# Fitting a minibinder to an octanoyltransferase

The binder covers a mixed surface on an octanoyltransferase from Atribacterota: one face of a helix, the edge of a strand, and surrounding loops rich in charged residues.

Target sequence: MYTLPVVILPQVDYQKTWQLQLIFLESIIQNNYPGIFFILEHNPVFTLGRNGKPGHLLISEELLNEQGIALYEVERGGDITYHGPGQIVGYPMVNLNFWKKDVHLFLRNLEETLIQFLSQFHLSAFRLPPYTGVWVNSDKPEKIAAIGIAVKKWVTYHGFALNISTDLKPFTFIIPCGIADKGVTSLSKIVERYFSKEERMIMKRRLMEEFSHIFSIPLKEIDPYPFEKWFLTQDTATLLHEMNYS

Starting minibinder, 71 residues: MTPEEQAALVELLEILGEVLSKEELEKFTPEHISELVDIHYYFKINVVISEEEFKENHKFVAQEMIAKSEQ

Folding the sequences together gives this model.
């Protein structure tokens, strides 16, 4: 029996968090650890996944820099997407040898986790094959959560992004996930209110509970301090030692 | 079916022929194949994975599907 540690981080830089995932990915693979689940928010960034096309970014790099939005090409599935304050991002790094070597079921369970979480707000969210993510409004579907992962030696990384109080304007600069005729929405837009950072913290813990239930994986929230220190120092050896992931 | 969907189906059938026995392949129903096509296409869009792991995952899912049908 194993328990998956969960780290709730504040609003953090995407590139450093991407490095953090790669560090833990290597440690999990080499030592056959069960994994780690990061839950957080990012500073504004566009990420272009494996299925990305240049034409899906609708503004120049010059205008992008003026908006204060970084751009990275990344190793996840999917196309271009946006992360920014008010969006809950989850990186469930799971060693599938400890769960099930079924990546499709993993993705279905991420979708279900988000759908069940949103049902607490009386939203009837749904899957929309062949498109990624979680959608609302069956008459004119709008994506409320994006999902895209990568797998290396049966360890998952990357994950999901759920629009709670996300500023949706940056999505007008892209064709979200390569889908020109579908929109993007947020919980705040649907229920017509803003959710504070404190409310989003409660939501992050609710998402942890839904994930644990849907996956049947016990979670243990752990102290974020070693990670917060790492974001400042970049001392990887100390972080891995303190987390017993060396 | 789009040309991309047709290419995904051909790729799926090649993988299944490589990783499953003849006896296993004979156990598939049209419903099994339809579900596997959806899984394969969804994989192609949403997951970055090595070719070796991709084939192993498809083998596992296909074998589980057959096993459930035999219960």
């Amino acid at each position: 029996m194993y328990t998956l540690p969960v780290v709730i981080l504040p609003q953090v830089d995407y590139q450093k968090t991407w490095q953090l995932q790669l560090i833990f990915l290597e440690s999990i693979i080499q030592n056959n650890y069960p994994g780690i689940f990061f839950i957080l928010e990012h500073n504004p960034v566009f990420t272009l996944g494996r299925n990305g096309k240049p034409g899906h970014l609708l503004i120049s790099e010059e205008l992008l820099n003026e908006q204060g939005i970084a751009l990275y090409e990344v190793e996840r599935g999917g196309d271009i997407t946006y992360h920014g304050p008010g969006q809950i991002v989850g990186y469930p790094m799971v060693n599938l040898n400890f769960w099930k070597k079924d990546v499709h079921l993993f993705l279905r369970n991420l979708e279900e986790t988000l759908i069940q979480f949103l049902s607490q707000f009386h939203l009837s969210a749904f899957r929309l094959p062949p498109y990624t993510g979680v959608w609302v409004n069956s008459d004119k579907p709008e994506k409320i959560a994006a999902i895209g992962i990568a797998v290396k030696k049966w360890v998952t990384y990357h994950g999901f992004a759920l629009n709670i109080s996300t500023d949706l304007k940056p999505f007008t600069f892209i064709i979200p996930c390569g889908i020109a005729d579908k929109g993007v929405t947020s919980l705040s837009k649907i229920v017509e209110r803003y959710f504070s950072k404190e409310e989003r913290m409660i939501m992050k813990r609710r998402l942890m509970e839904e994930f644990s239930h849907i996956f049947s994986i016990p979670l243990k929230e752990i102290d974020p301090y070693p990670f917060e220190k790492w974001f400042l120092t970049q001392d990887t050896a100390t972080l891995l030692h303190e987390m017993n992931y060396s | 079916m789009t040309p991309e969907e047709q290419a995904a189906l051909v790729e799926l059938l090649e993988i299944l022929g490589e990783v499953l026995s003849k006896e296993e392949l004979e156990k598939f129903t049209p419903e099994h194949i339809s579900e596997l096509v959806d899984i394969h296409y969804y994989f192609k869009i949403n997951v970055v994975i090595s070719e070796e792991e991709f084939k192993e995952n498809h083998k596992f899912v296909a074998q589980e599907m057959i096993a459930k049908s035999e219960q």

All structures and outcomes here are computational predictions, plausible but not measured. Each step is compared with the working design, the best variant so far. Mutated residues belong to the binder, and their contact partners belong to the target.

## Step 1: Phe43→Val and Val47→Tyr

Problem: Phe43, in the binder's third helix, rests on the target's Val103 and His104. Val47, in the following loop, touches Val103, Leu107 and Ile149. Do Phe43→Val and Val47→Tyr together help, hurt, or make no difference?

Solution: They hurt predicted binding and are dropped. The variant cannot be placed reliably on the target. Tyrosine may be too bulky for the valine's niche, but either mutation could be responsible.

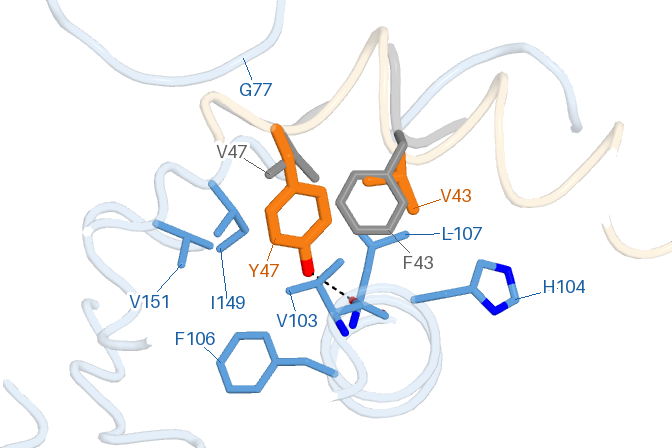
Val47→Tyr and Phe43→Val near Val103, His104, Leu107 and Ile149, with old side chains gray, new ones orange and target residues blue. Only one of the repeated predictions is pictured each time, with dashes for its possible hydrogen bonds; the text counts only contacts that most of the models share.

## Step 2: Glu56→Tyr

Problem: Glu56, in the binder's fourth helix, forms a salt bridge with Lys101 and leans on Trp154. What is the predicted binding consequence of Glu56→Tyr?

Solution: None. Tyrosine lies against both residues, perhaps making up for the lost charge pair with extra packing. The working design keeps Glu56.

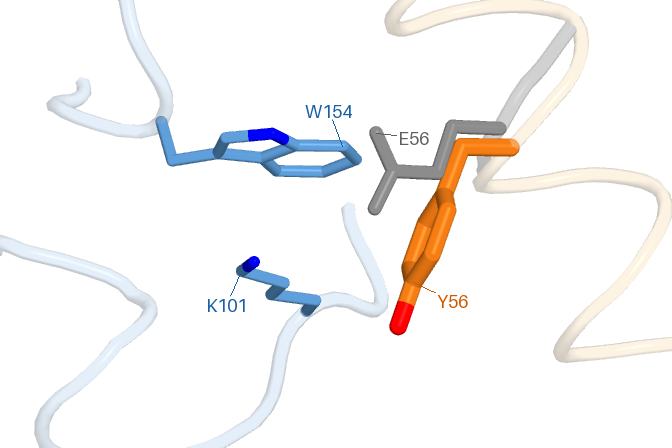
Glu56→Tyr beside the target's Lys101 and Trp154.

## Step 3: Asn46→Asp and Glu56→Gln

Problem: Asn46 ends the third helix, touching Thr132 and sharing a backbone hydrogen bond with Ile149. Glu56 meets Lys101 and Trp154. Does Asn46→Asp with Glu56→Gln improve binding?

Solution: No, the prediction is roughly neutral, and neither is kept. Aspartate retains the asparagine's contacts, while glutamine gives up the salt bridge, again suggesting that it matters little. Nearby, the binder's Tyr42 loses Leu107 and Glu111, and its Ile45 trades Pro130 for a hydrogen bond to Asn51.

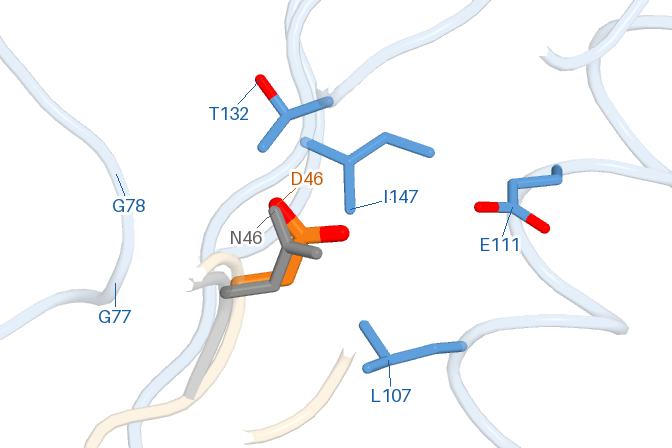
Asn46→Asp with the target's Gly78, Glu111 and Thr132.

## Step 4: Phe43→Ile

Problem: The ring of Phe43 lies against Val103 and His104. Would ordering Phe43→Ile give me a better binder than I have now?

Solution: Yes, a far better one by prediction, and it becomes the working design. Isoleucine touches only His104. The binder's Tyr42 and Asn46 gain contacts with Pro130, while its Ile45 loses a backbone bond to Gly78. A more compact hydrophobic side chain may let the helix settle more comfortably.

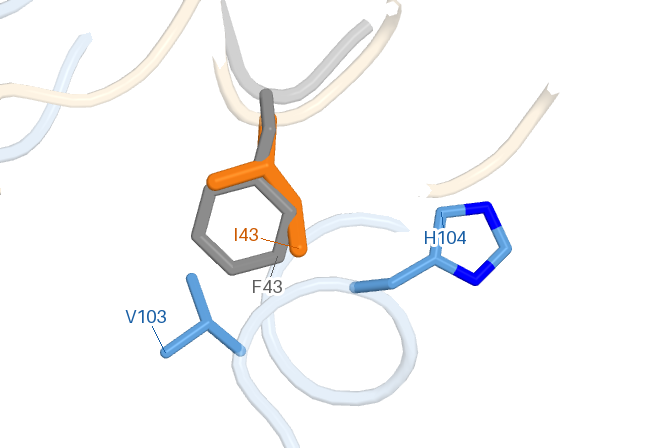
Phe43→Ile beside the target's Val103 and His104.

## Step 5: Val47→Ala and Glu53→Phe

Problem: Val47 sits among Val103, Leu107 and Ile149. Glu53, in the fourth helix, hydrogen-bonds to the backbone of Lys153 and Trp154. Do Val47→Ala and Glu53→Phe compromise binding?

Solution: Yes, modelled binding is compromised, so both are set aside. Alanine reaches only Ile149, and phenylalanine touches Lys153 and Trp154 without bonding to them. Either loss could outweigh the backbone bonds gained nearby.

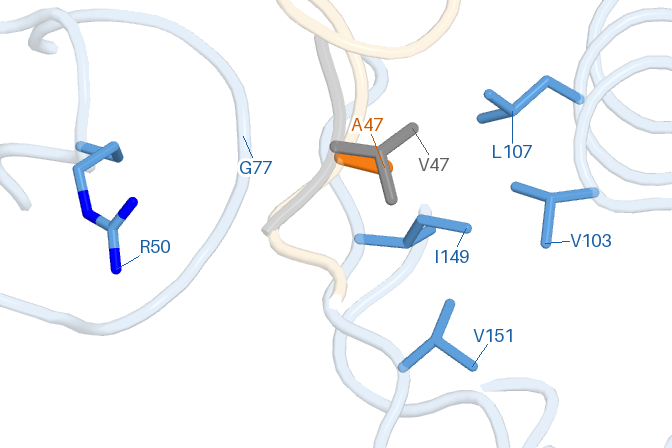
Val47→Ala among the target's Val103, Leu107 and Ile149.

## Step 6: Ile43→Val and Val48→Asp

Problem: Ile43 touches His104. Val48, in the loop, pairs its backbone with Ile149 and Val151 and nestles against Arg50, Glu75, Arg76 and Ala150. If we swap in Ile43→Val and Val48→Asp, does the binder hold on any differently?

Solution: Yes, its predicted hold weakens, and the pair is dropped. The contacts persist, and Asp48 even adds a salt bridge with Arg50. Partly burying a charge near Glu75 may be costly, though the smaller Val43 could also explain the result.

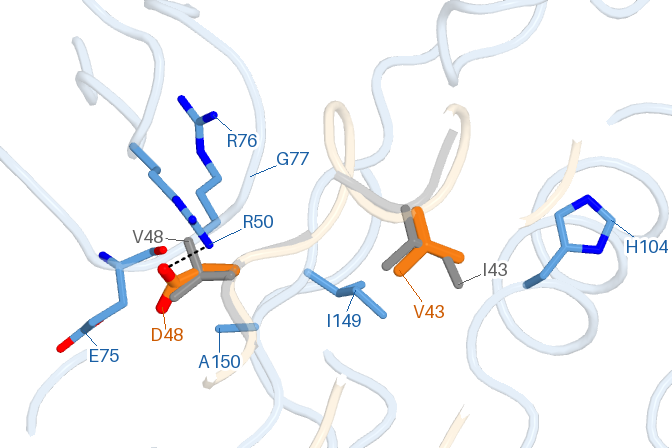
Val48→Asp and Ile43→Val with the target's Arg50, Glu75, Arg76 and His104.

## Step 7: Glu53→Ser and Asn57→Arg

Problem: Both fourth-helix residues hydrogen-bond to the target's backbone, Glu53 at Lys153 and Trp154, and Asn57 at Val103. How does Glu53→Ser with Asn57→Arg rate: helpful, harmful or neutral?

Solution: Very harmful to predicted binding, so neither is kept. No dependable bound arrangement emerges. Serine is probably too short to replace glutamate, and arginine may be too long for the asparagine's place, but their effects cannot be separated.

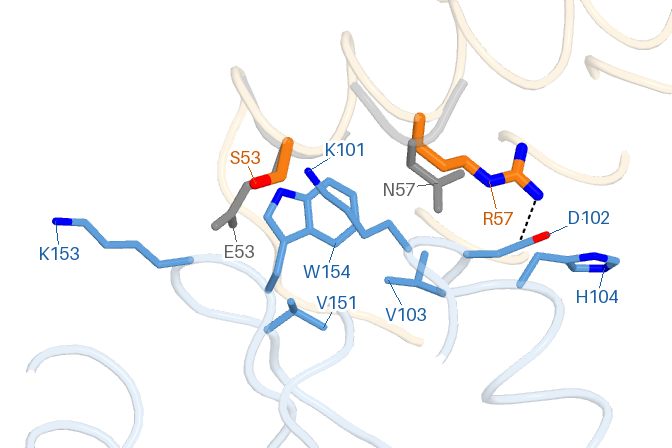
Asn57→Arg and Glu53→Ser near the target's Val103, Lys153 and Trp154.

## Step 8: Val47→Met

Problem: Val47 fills the space between Val103, Leu107 and Ile149, while its backbone bonds to Arg50. What verdict describes the predicted effect of Val47→Met on binding?

Solution: Decline. The drop is large, and valine stays. Methionine keeps the same partners, and the binder's Ile43 and Ile49 gain contact with Val103, so the contacts do not explain it. A long, flexible side chain may fit this niche poorly.

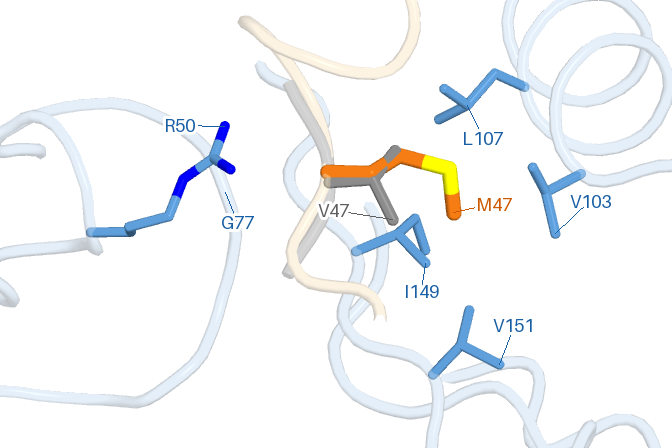
Val47→Met with the target's Arg50, Val103, Leu107 and Ile149.

## Step 9: Val47→Leu

Problem: Leucine is one carbon larger than the valine that touches Val103, Leu107 and Ile149. Does Val47→Leu improve binding?

Solution: No, it makes computed binding worse and is not adopted. Leucine reaches the same residues, while the binder's Phe60 loses Lys101. The site seems to prefer valine's short shape, branched close to the backbone.

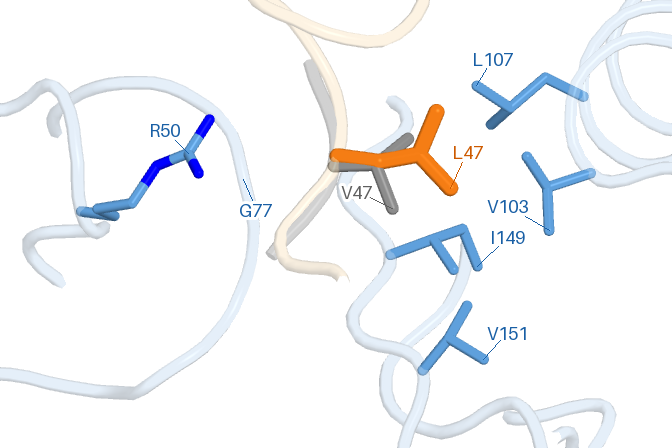
Val47→Leu among the target's Val103, Leu107 and Ile149.

## Step 10: Tyr41→Ile

Problem: Tyr41, in the third helix, rests on Pro130. Would ordering Tyr41→Ile give me a better binder?

Solution: Yes, a better binder is expected, and Ile41 joins the working design. Isoleucine only grazes Pro130, but the binder's Ile45 regains its backbone bond with Gly78 and its Asn46 hydrogen-bonds to Thr132. Removing the ring may let the end of the helix sit closer.

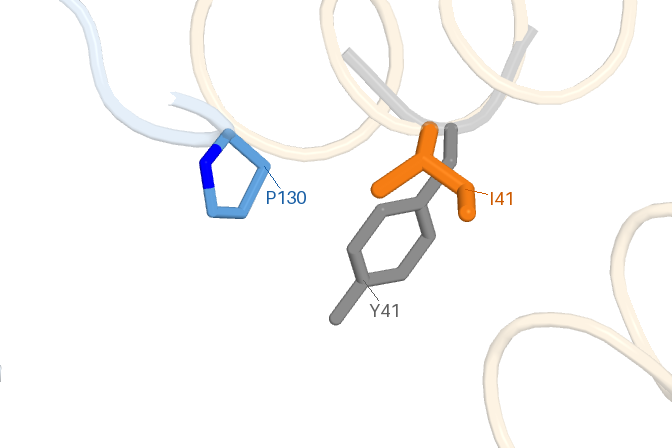
Tyr41→Ile beside the target's Pro130.

## Step 11: Phe54→Leu

Problem: Phe54, in the fourth helix, makes no lasting contact with the target. Does Phe54→Leu compromise binding?

Solution: No, predicted binding is intact. Leucine also stays clear of the target, which probably explains the similar result. The working design keeps Phe54.

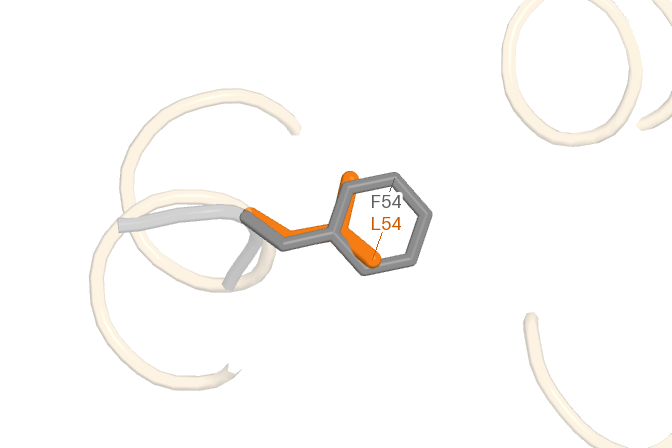
Phe54→Leu, with no target residue near enough to draw.

## Step 12: Ile39→Ala and Phe60→Leu

Problem: Ile39, in the third helix, touches His104, and Phe60, in the fourth, lies along Lys101. With Ile39→Ala and Phe60→Leu swapped in, does the binder hold on any differently?

Solution: Yes, it is predicted to hold on better, and both are carried forward. The smaller residues keep their partners, while the binder's Tyr42 gains packing against Glu111 and its Asn57 against Val103. Less bulk may let both helices seat more snugly, though neither mutation can be credited alone.

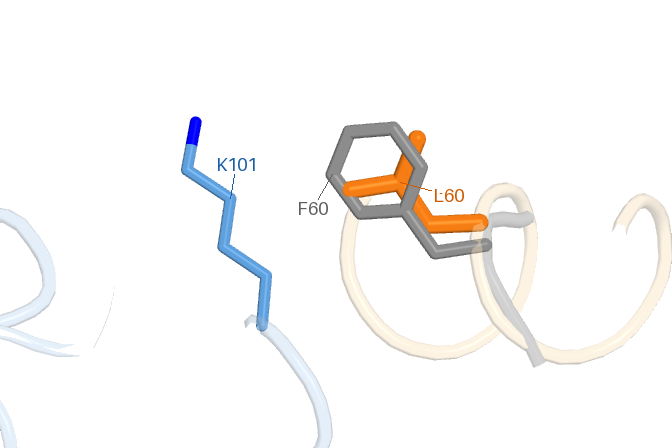
Phe60→Leu beside the target's Lys101.

## Step 13: Leu60→Asp

Problem: Leu60 now lies against the positively charged Lys101. Does Leu60→Asp help, hurt, or change nothing?

Solution: It hurts modelled binding, so leucine stays. Aspartate hardly reaches Lys101 and forms no salt bridge, and the binder's Tyr42 loses its packing against Glu111. Covering the lysine's hydrocarbon stem appears more useful here than offering an opposite charge.

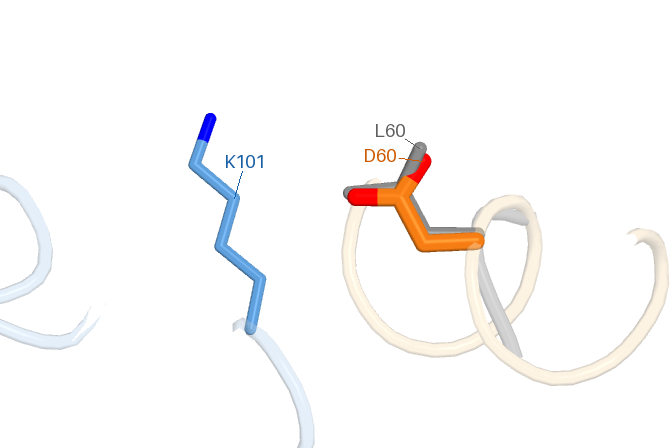
Leu60→Asp near the target's Lys101.

## Step 14: Tyr42→Arg and Lys44→Tyr

Problem: In the third helix, Tyr42 touches His104, Leu107 and Pro130 and hydrogen-bonds to Arg108 and Glu111. Lys44 bonds to Arg50 through its backbone. What is the predicted binding consequence of Tyr42→Arg with Lys44→Tyr?

Solution: None. The pair is not kept. Arginine loses Leu107 and Arg108 but hydrogen-bonds to His104 and forms a salt bridge with Glu111, possibly an even trade. Tyr44 preserves the backbone bond.

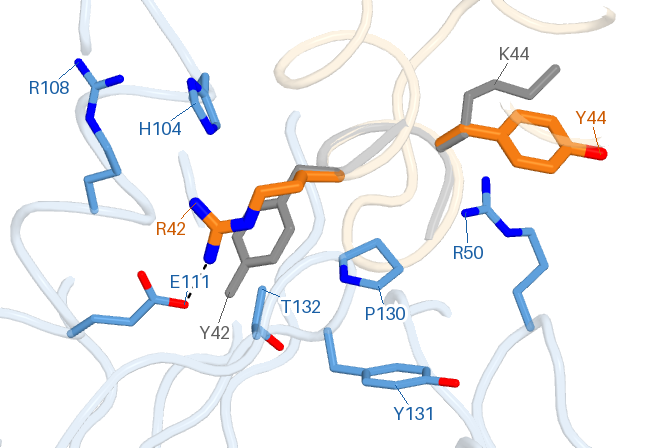
Tyr42→Arg and Lys44→Tyr with the target's Arg50, His104, Arg108 and Glu111.

## Step 15: Val47→Leu

Problem: The working design has changed at positions 39, 41 and 60 since step 9, but Val47 still touches Val103, Leu107 and Ile149. Does Val47→Leu improve binding in this setting?

Solution: No, predicted binding is again worse, and valine stays. Leucine additionally reaches Val151, but its backbone bond to Arg50 disappears, as does the one between the binder's Asn46 and Ile149. The extra bulk may push the loop out of position.

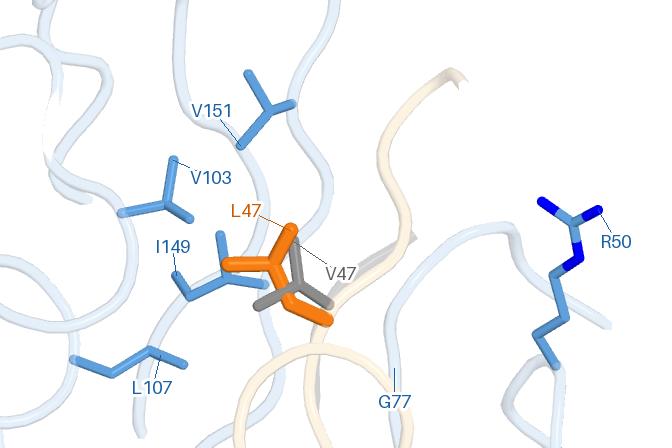
Val47→Leu with the target's Arg50, Val103, Leu107, Ile149 and Val151.

## Step 16: Ile43→Val

Problem: Ile43 now contacts both Val103 and His104. Would ordering Ile43→Val alone give me a better binder?

Solution: No, a worse binder is predicted, so isoleucine stays. Valine touches the same residues, though the binder's Tyr42 loses packing against Glu111. Taken with step 4, this suggests that valine underfills a space that phenylalanine crowds.

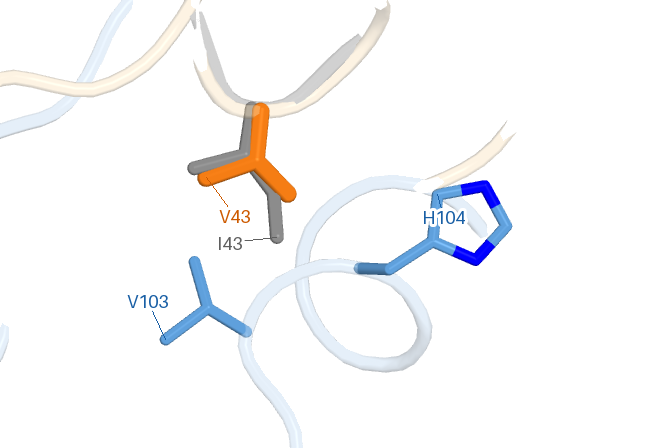
Ile43→Val beside the target's Val103 and His104.

## What this target wants from a binder

The best design overall carries Ile39→Ala, Tyr41→Ile, Phe43→Ile and Phe60→Leu. It is predicted to bind far better than the start, and its interface is modelled with confidence.

Final sequence: MTPEEQAALVELLEILGEVLSKEELEKFTPEHISELVDAHIYIKINVVISEEEFKENHKLVAQEMIAKSEQ

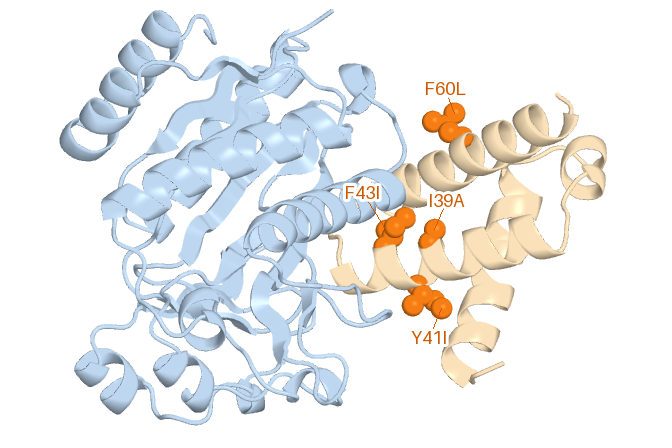
The final complex, with the target pale blue, the binder pale orange and the side chains that differ from the start as orange spheres.

The predictions favor a binder loop that pairs its backbone with the target's strand at Ile149 and Val151. Position 47 suits valine, facing Val103, Leu107 and Ile149. Avoid leucine and especially methionine there. Variants with alanine or tyrosine at 47, or aspartate in place of Val48, also fare worse, though each carries a second mutation.

In the third helix, the predictions favor isoleucine at 43 over both phenylalanine and valine, and isoleucine over tyrosine at 41. Position 42 appears to suit a large side chain with a polar tip that reaches the target's Glu111. Alanine at 39 is favored together with leucine at 60.

In the fourth helix, they favor keeping Glu53 and Asn57, which hydrogen-bond to the target's backbone, and a hydrophobic residue over aspartate at 60. Positions 54 and 56 tolerate the substitutions tried. Across this surface, well-sized side chains appear to matter more to predicted binding than added contacts or charge pairs.